Antibody variants against a gamma-butyrobetaine hydroxylase-like protein

The target is a gamma-butyrobetaine hydroxylase-like N-terminal domain-containing protein from Gammaproteobacteria: MDAPSALRNSRSETVLRLEWADGERQALSHARLRGACPCAQCKAARLRGVIATVDPDVRLERIALQGYGVQLVFSDGHERGIYPWDYLRELGGTP

The starting antibody Fv, numbered sequentially along each chain: VH: EVQLVESGGGLVKPGGSLKLSCAASGFTVGSSRMSWVRQSPEKRLEWVATILSSVGYPYYPDSVKGRFTISRDNAKNTLYLQMSSLRSDDTAIYYCTRNAKYYHYFIYWGQGTILTVSS VL: DIVVTQSPKFMSTSAGDRVSITCKARQDIPNSLNWYQQKPGQSPKLLIYRASNRFTGVPDRFTGSGSGTDFTLTISSVQSEDVADYFCQQSYQPTLTFGAGTKLELK

Folding the sequences together gives this model.
Amino acid sequence: MDAPSALRNSRSETVLRLEWADGERQALSHARLRGACPCAQCKAARLRGVIATVDPDVRLERIALQGYGVQLVFSDGHERGIYPWDYLRELGGTP
Amino acid sequence: EVQLVESGGGLVKPGGSLKLSCAASGFTVGSSRMSWVRQSPEKRLEWVATILSSVGYPYYPDSVKGRFTISRDNAKNTLYLQMSSLRSDDTAIYYCTRNAKYYHYFIYWGQGTILTVSS
Amino acid sequence: DIVVTQSPKFMSTSAGDRVSITCKARQDIPNSLNWYQQKPGQSPKLLIYRASNRFTGVPDRFTGSGSGTDFTLTISSVQSEDVADYFCQQSYQPTLTFGAGTKLELK
Repeated sequence: MDAPSALRNSRSETVLRLEWADGERQALSHARLRGACPCAQCKAARLRGVIATVDPDVRLERIALQGYGVQLVFSDGHERGIYPWDYLRELGGTP
Repeated sequence: EVQLVESGGGLVKPGGSLKLSCAASGFTVGSSRMSWVRQSPEKRLEWVATILSSVGYPYYPDSVKGRFTISRDNAKNTLYLQMSSLRSDDTAIYYCTRNAKYYHYFIYWGQGTILTVSS
Repeated sequence: DIVVTQSPKFMSTSAGDRVSITCKARQDIPNSLNWYQQKPGQSPKLLIYRASNRFTGVPDRFTGSGSGTDFTLTISSVQSEDVADYFCQQSYQPTLTFGAGTKLELK
């Protein structure tokens, strides 16, 4: 999966905006991204059936490019998640 | 040829547990968006779970959240639905489905497996 | 939840007739409306995705139209094998929801 053509973080709106090469656009809330963290710790919690509570006021503070995706660093100190581009596109789910 | 075969349905008392299986062929479960959809005796269709393709992130409606768990075993090319705290209104035919990758509609459906929750 | 309301609930028609089934969403869902056919004793099958796209193998007599809140499935010349229940489904956002269904019968 290729990188998006645009990636813009809005701290004030608490959304990450993506545009893909085919013109599809997505806005993913910071809270949704935090709740969908794909790191081993968060995945293990979901597999155990733990219902995760996400702070609705969490903010995305930094984005680090990783070639196949991005590392997202959140205001709660969580920084272990690397989000593949394909996963980000799937999370939007809007045509 | 895409094929989905559900199994594991049966008669369970309220409060009980049951795990459904869906054996897939003709595609790879581990790289596909997969769902469970149920149909009540009144023929109403209700989505009950989705697992995303790339990372296996699960989604549930409030009606089953905390009681049902969707999972997959990529080595066996099999999708599962673990159900607990079952109620009489969980009585339905349960269909395994494959979604479009980036959209929430259901392309292929199995034949279904019947769950009856009754005293 | 995005409620989708189907009408009519049942329809009795003659072979060769043109019929239409409507699905109305409570809020704007651009083209994220899909149609399924369930023949007696069978599982549902996808007919139309994203409002107007006919799935592979679906006969040309099935046409989906509409956008926003109002959607229509039209069968231009009903055949005996079209006796089935028809369901619409919004795929705009979870919770994913289905219409209550339309039963099509021949006279």

All structures and outcomes here are computed rather than measured, and real binding may differ.

What happens with light-chain Ser91Tyr + Tyr92Ser? In this loop, CDR-L3, Ser91 has no lasting contact with the target, and Tyr92 only grazes target Thr94.

Prediction: The variant binds about as well as the starting design, which remains the current lead. Light-chain Tyr91 gains a backbone hydrogen bond to target Thr94, and Ser92 still grazes it, so moving the ring along the loop appears to matter little.

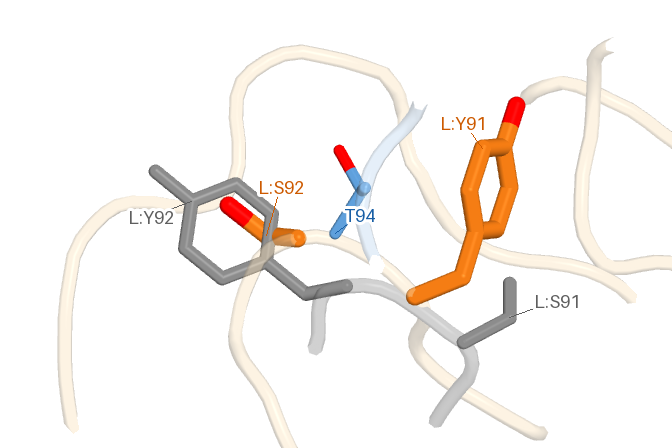
Light-chain Ser91Tyr + Tyr92Ser with target Thr94, showing old side chains in gray, new ones in orange and the target's residues in blue. In every panel, a dashed line is a polar contact in that particular model; the text counts only contacts that most of the models share.

How about heavy-chain Leu52Arg + Tyr57Gly, in CDR-H2? Leu52 rests against target Glu90, and Tyr57 against target Ala36, Arg46 and Tyr87.

Prediction: Binding is far worse, and no reliable complex emerges. Glycine probably gives up the packing of the ring, while arginine, although opposite in charge to target Glu90, may not fit the leucine's space.

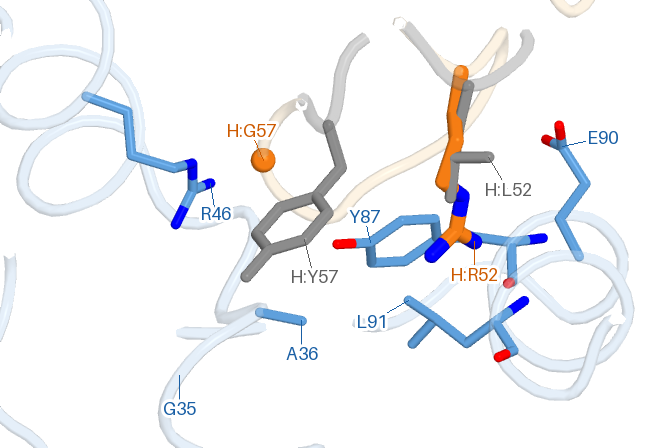
Heavy-chain Leu52Arg + Tyr57Gly, overlaid on the current lead's pose, with target Ala36, Arg46, Tyr87 and Glu90.

What follows from heavy-chain Leu52Asp + Ser54Ala? Leu52 touches target Glu90. Ser54 lies against target Asp86 and Tyr87, hydrogen-bonds to the Tyr87 backbone, and bonds through its own backbone to Glu90.

Prediction: This pair is predicted to bind far worse, with no dependable placement on the target. Aspartate would put a negative charge beside target Glu90, and alanine removes a hydroxyl. Either could be responsible.

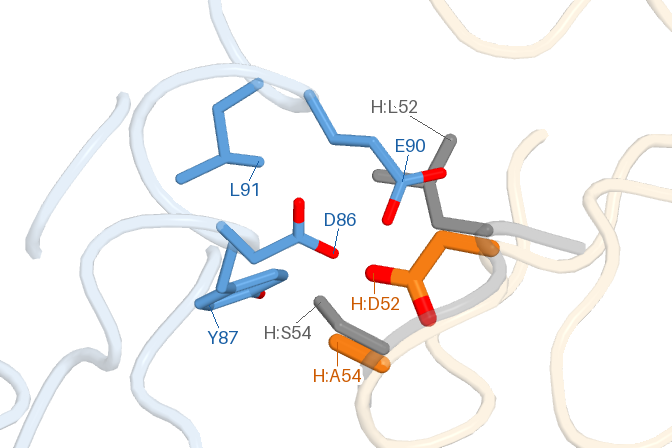
Heavy-chain Leu52Asp + Ser54Ala, overlaid on the current lead's pose, with target Asp86, Tyr87, Glu90 and Leu91.

What would you expect of heavy-chain Ser53Asn + light-chain Arg50Phe? Ser53 hydrogen-bonds to target Glu90 through backbone and side chain, while Arg50, in CDR-L2, has no consistent partner.

Prediction: The variant binds far worse. Its position is too uncertain for contacts to explain why, though asparagine may be too large for this spot in the loop.

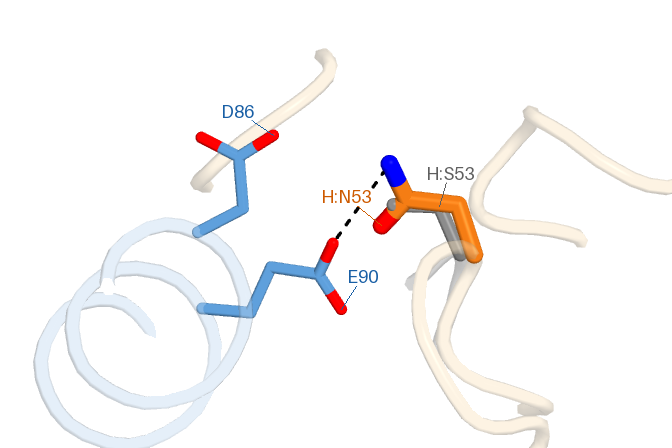
Heavy-chain Ser53Asn with target Asp86 and Glu90.

And heavy-chain Ser54Gly + light-chain Asn31Tyr? Ser54 sits among target Asp86, Tyr87 and Glu90, whereas Asn31, in CDR-L1, makes no regular contact.

Prediction: Far worse binding is expected, and the antibody finds no convincing position. Glycine may loosen CDR-H2 as well as removing the hydroxyl, but the light-chain tyrosine could share the blame.

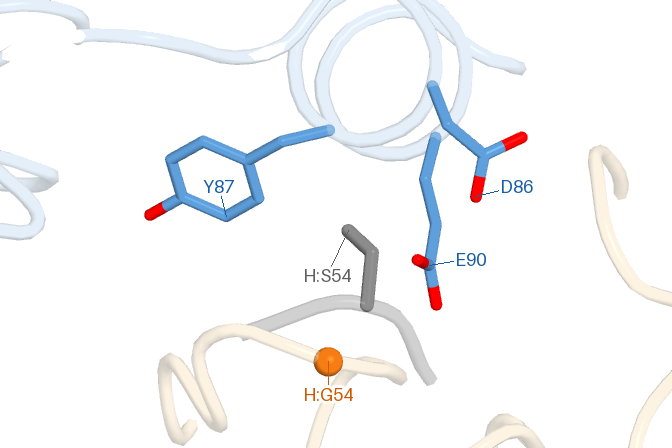
Heavy-chain Ser54Gly with target Asp86, Tyr87 and Glu90.

What does heavy-chain Tyr103Asn + light-chain Ser32Trp do? Tyr103, in CDR-H3, brushes target Glu24, and Ser32, in CDR-L1, has no stable contact.

Prediction: It is predicted to bind worse. Asn103 loses touch with the target, and Trp32 only skims target Glu24. Heavy-chain His104 gains a hydrogen bond to the backbone of target Gly93, but heavy-chain Ser54 loses its bond to target Tyr87. The new ring seems a poor substitute for the old one.

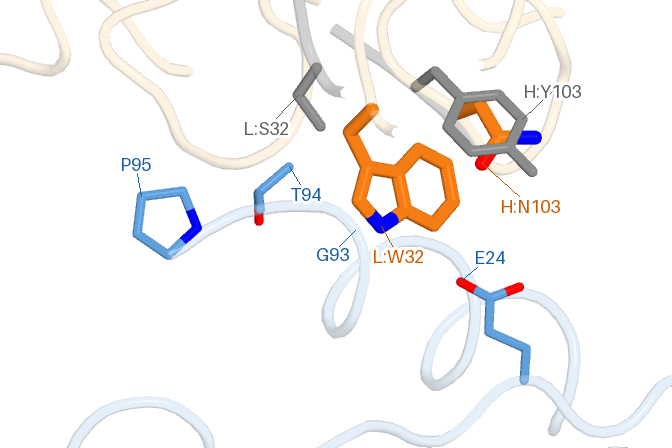
Heavy-chain Tyr103Asn + light-chain Ser32Trp with target Glu24, Gly93, Thr94 and Pro95.

How does light-chain Pro94Asp + Thr95Trp fare? Neither of these CDR-L3 residues holds a contact with the target in the current lead.

Prediction: The variant binds better and becomes the current lead, carrying both mutations forward. Asp94 forms a salt bridge with target Arg32, while Trp95 finds no lasting partner. Heavy-chain Tyr57, Tyr102 and Tyr103 gain packing against target Leu91, Met1 and Glu24 respectively, although heavy-chain Ser54 loses its bond to target Tyr87. The new charge pair is a plausible cause, but the two mutations are not tested apart.

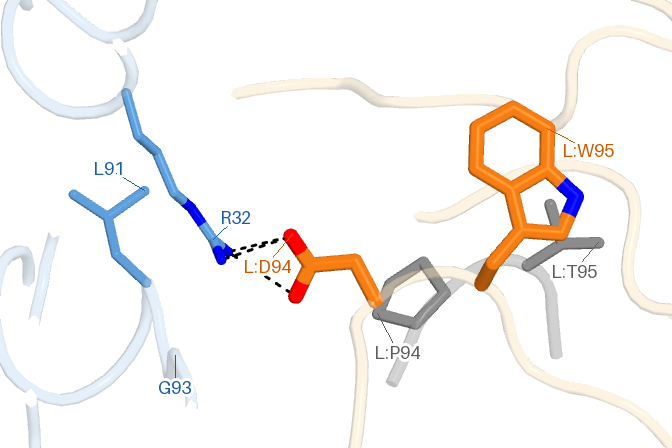
Light-chain Pro94Asp + Thr95Trp with target Arg32, Leu91 and Gly93.

What of heavy-chain Arg33His + Ser54Tyr? Arg33, in CDR-H1, hydrogen-bonds to the backbone of target Glu90. Ser54 bonds to the same glutamate and leans on target Tyr87.

Prediction: Binding is far worse, with no trustworthy arrangement of the complex. Histidine probably cannot match the reach of arginine, and tyrosine may crowd the target helix.

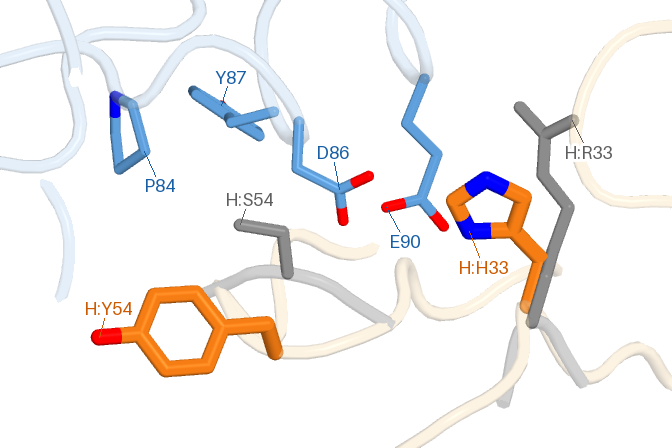
Heavy-chain Arg33His + Ser54Tyr, overlaid on the current lead's pose, with target Pro84, Asp86, Tyr87 and Glu90.

Where does heavy-chain Tyr102Glu + light-chain Asp94Tyr take us? Tyr102 contacts target Met1, Asp86, Arg89 and Glu90 and hydrogen-bonds to Asp86, while Asp94 pairs with target Arg32.

Prediction: The variant is predicted to bind far worse and cannot be placed with confidence. Glutamate would trade a broad ring for a negative charge near two target acids, and tyrosine cannot keep the light-chain salt bridge.

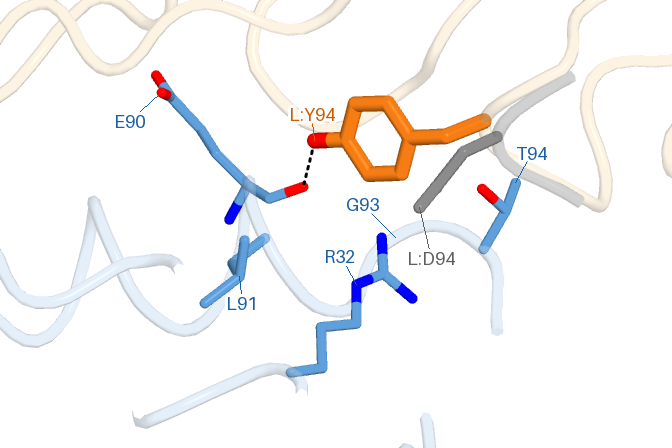
Light-chain Asp94Tyr with target Arg32, Glu90, Leu91, Gly93 and Thr94.

What if the pair is heavy-chain Ser54Met + Tyr102Arg? Ser54 meets target Tyr87 and Glu90, and Tyr102 spans target Met1, Asp86, Arg89 and Glu90.

Prediction: Far worse binding results, and the antibody shifts. Met54 hardly reaches target Glu90. Arg102 forms a salt bridge with target Asp22 but lies against the like charge of target Arg89, and heavy-chain Lys101 loses its salt bridge to target Asp86. This patch of mixed charge may suit a neutral ring better than either an acid or a base.

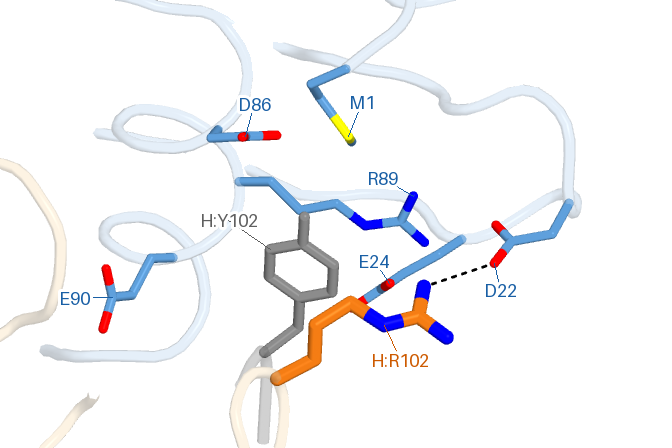
Heavy-chain Tyr102Arg with target Met1, Asp22, Asp86, Arg89 and Glu90.

How would you judge heavy-chain Lys101Tyr + light-chain Asp94Ala? Lys101 makes a salt bridge with target Asp86, as Asp94 does with target Arg32.

Prediction: It binds far worse, without a well-defined complex. Both replacements are uncharged, so the loss of those salt bridges is the likely reason, though their separate shares are unknown.

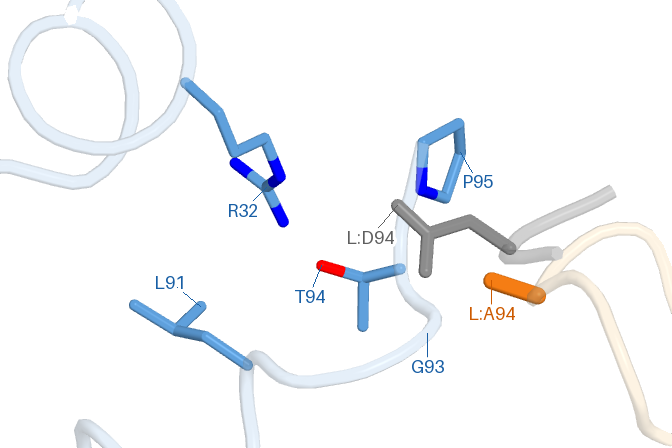
Light-chain Asp94Ala with target Arg32, Leu91, Gly93, Thr94 and Pro95.

What comes of heavy-chain Val55Ala + Tyr103Ser? Val55 nestles against target Pro38 and Tyr87, and Tyr103 now packs against and hydrogen-bonds to target Glu24.

Prediction: The antibody is predicted to bind far worse, in a shifted position. Ala55 keeps only target Tyr87, Ser103 has no persistent contact, and light-chain Arg50 loses a salt bridge that it makes with target Glu24 in the current lead. The shorter side chains probably leave both patches poorly covered.

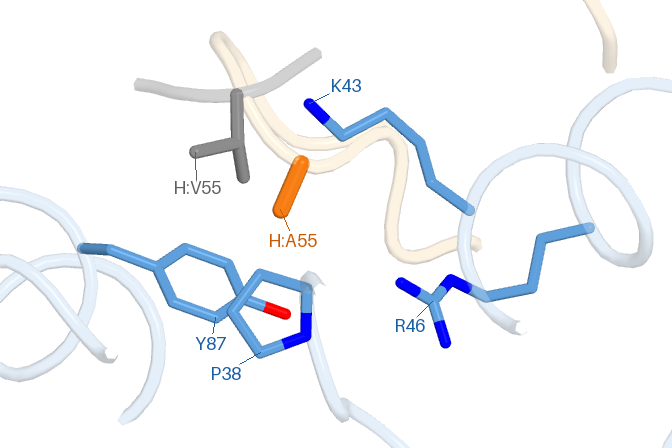
Heavy-chain Val55Ala with target Pro38, Lys43, Arg46 and Tyr87.

And heavy-chain Val55Gln + light-chain Trp95Thr? Val55 touches target Pro38 and Tyr87, while Trp95, which returns to its starting identity, has no firm contact.

Prediction: Binding is better, and this variant, with both mutations, becomes the current lead. Gln55 keeps the valine's contacts, extends to target Pro84 and Lys43, and hydrogen-bonds to that lysine. Thr95 lightly touches target Pro95. Heavy-chain Leu52 and Tyr59 gain packing at the target's C-terminus, while heavy-chain Ser53 loses a hydrogen bond to target Glu90. A longer side chain with a polar tip seems to suit heavy-chain position 55, though removing the tryptophan may also help.

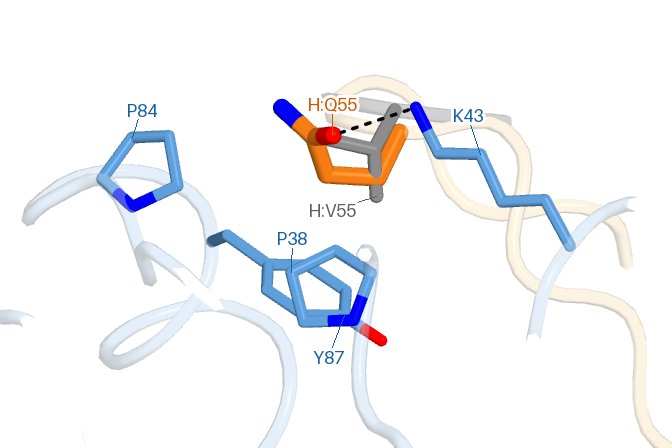
Heavy-chain Val55Gln with target Pro38, Lys43, Pro84 and Tyr87.

What happens with heavy-chain Tyr103His + His104Arg? Tyr103 packs against and hydrogen-bonds to target Glu24. His104 lies along target Gly93 and Thr94, bonding to their backbone.

Prediction: Binding is essentially unchanged, and the current lead stays. His103 keeps the packing without the hydrogen bond, and Arg104 only brushes target Gly92 and Gly93. Gains elsewhere may compensate, including the salt bridge from light-chain Asp94 to target Arg32, which has lapsed in the current lead.

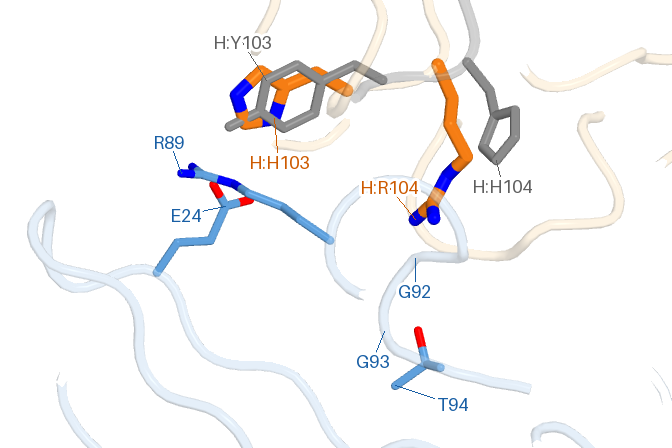
Heavy-chain Tyr103His + His104Arg with target Glu24, Arg89, Gly92, Gly93 and Thr94.

How about heavy-chain Ser53Gly + light-chain Leu96Thr? Ser53 hydrogen-bonds through its backbone to target Glu90, and Leu96, in CDR-L3, has no sustained contact.

Prediction: The variant is predicted to bind better, and both mutations enter the current lead. Gly53 only grazes target Glu90, and Thr96 finds no partner. Light-chain Asp94 regains its salt bridge with target Arg32, while heavy-chain Arg33 loses its own with target Glu90. These contacts do not clearly explain the gain. Glycine might let the loop relax where asparagine would crowd it.

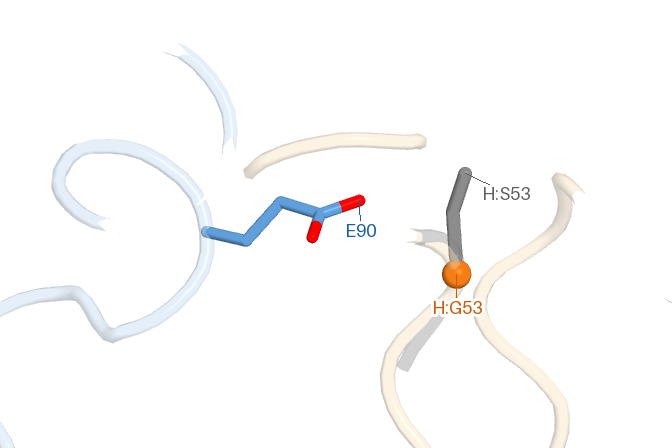
Heavy-chain Ser53Gly with target Glu90.

What would you expect of heavy-chain Ser54Arg + Lys101Tyr? Ser54 still contacts target Tyr87 and Glu90, and Lys101 pairs with target Asp86.

Prediction: It binds far worse, and no credible placement is found. Arginine may be too bulky for the serine's site, and tyrosine removes the positive charge facing target Asp86.

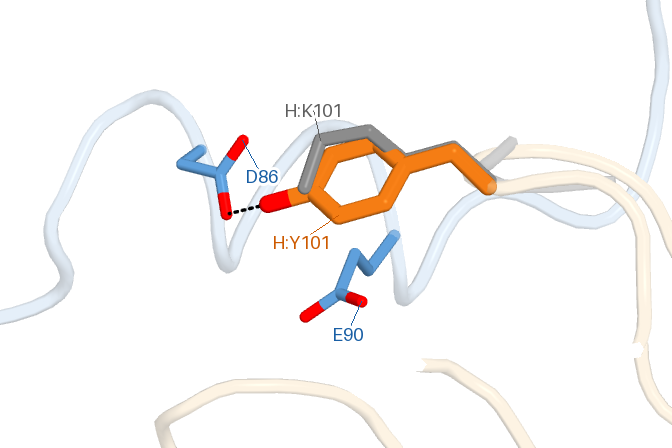
Heavy-chain Lys101Tyr with target Asp86 and Glu90.

The best design overall carries heavy-chain Ser53Gly + Val55Gln and light-chain Pro94Asp + Leu96Thr. It is predicted to bind far better than the start, with moderate confidence in the modelled interface.

Its sequence: VH: EVQLVESGGGLVKPGGSLKLSCAASGFTVGSSRMSWVRQSPEKRLEWVATILGSQGYPYYPDSVKGRFTISRDNAKNTLYLQMSSLRSDDTAIYYCTRNAKYYHYFIYWGQGTILTVSS VL: DIVVTQSPKFMSTSAGDRVSITCKARQDIPNSLNWYQQKPGQSPKLLIYRASNRFTGVPDRFTGSGSGTDFTLTISSVQSEDVADYFCQQSYQDTTTFGAGTKLELK

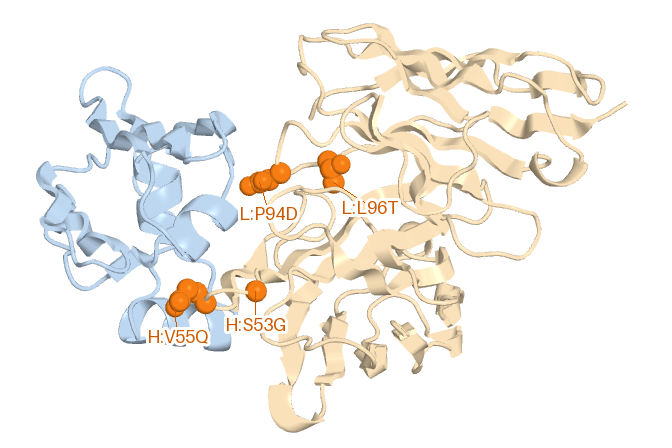
The whole final complex, with the target pale blue, the antibody pale orange and side chains that differ from the start as orange spheres.

So what does this target want? The predictions favor a heavy chain fitted closely around target Asp86, Tyr87 and Glu90. That means a long hydrogen-bond donor at heavy-chain Arg33, a hydrophobic side chain at Leu52, a small hydroxyl-bearing one at Ser54, a positive charge at Lys101, and aromatic rings at Tyr57 and Tyr102. Around this core, they favor glycine at heavy-chain 53, glutamine at heavy-chain 55 reaching target Lys43, a ring at heavy-chain 103 against target Glu24, and an acid at light-chain 94 facing target Arg32.

In the heavy chain, they disfavor replacing Ser54 with anything tried, smaller or larger, putting a charge at 52 or 102, removing the charge at 101, and trimming 55, 57 or 103 to a small side chain. Because every variant changes two residues, each of these preferences remains an inference.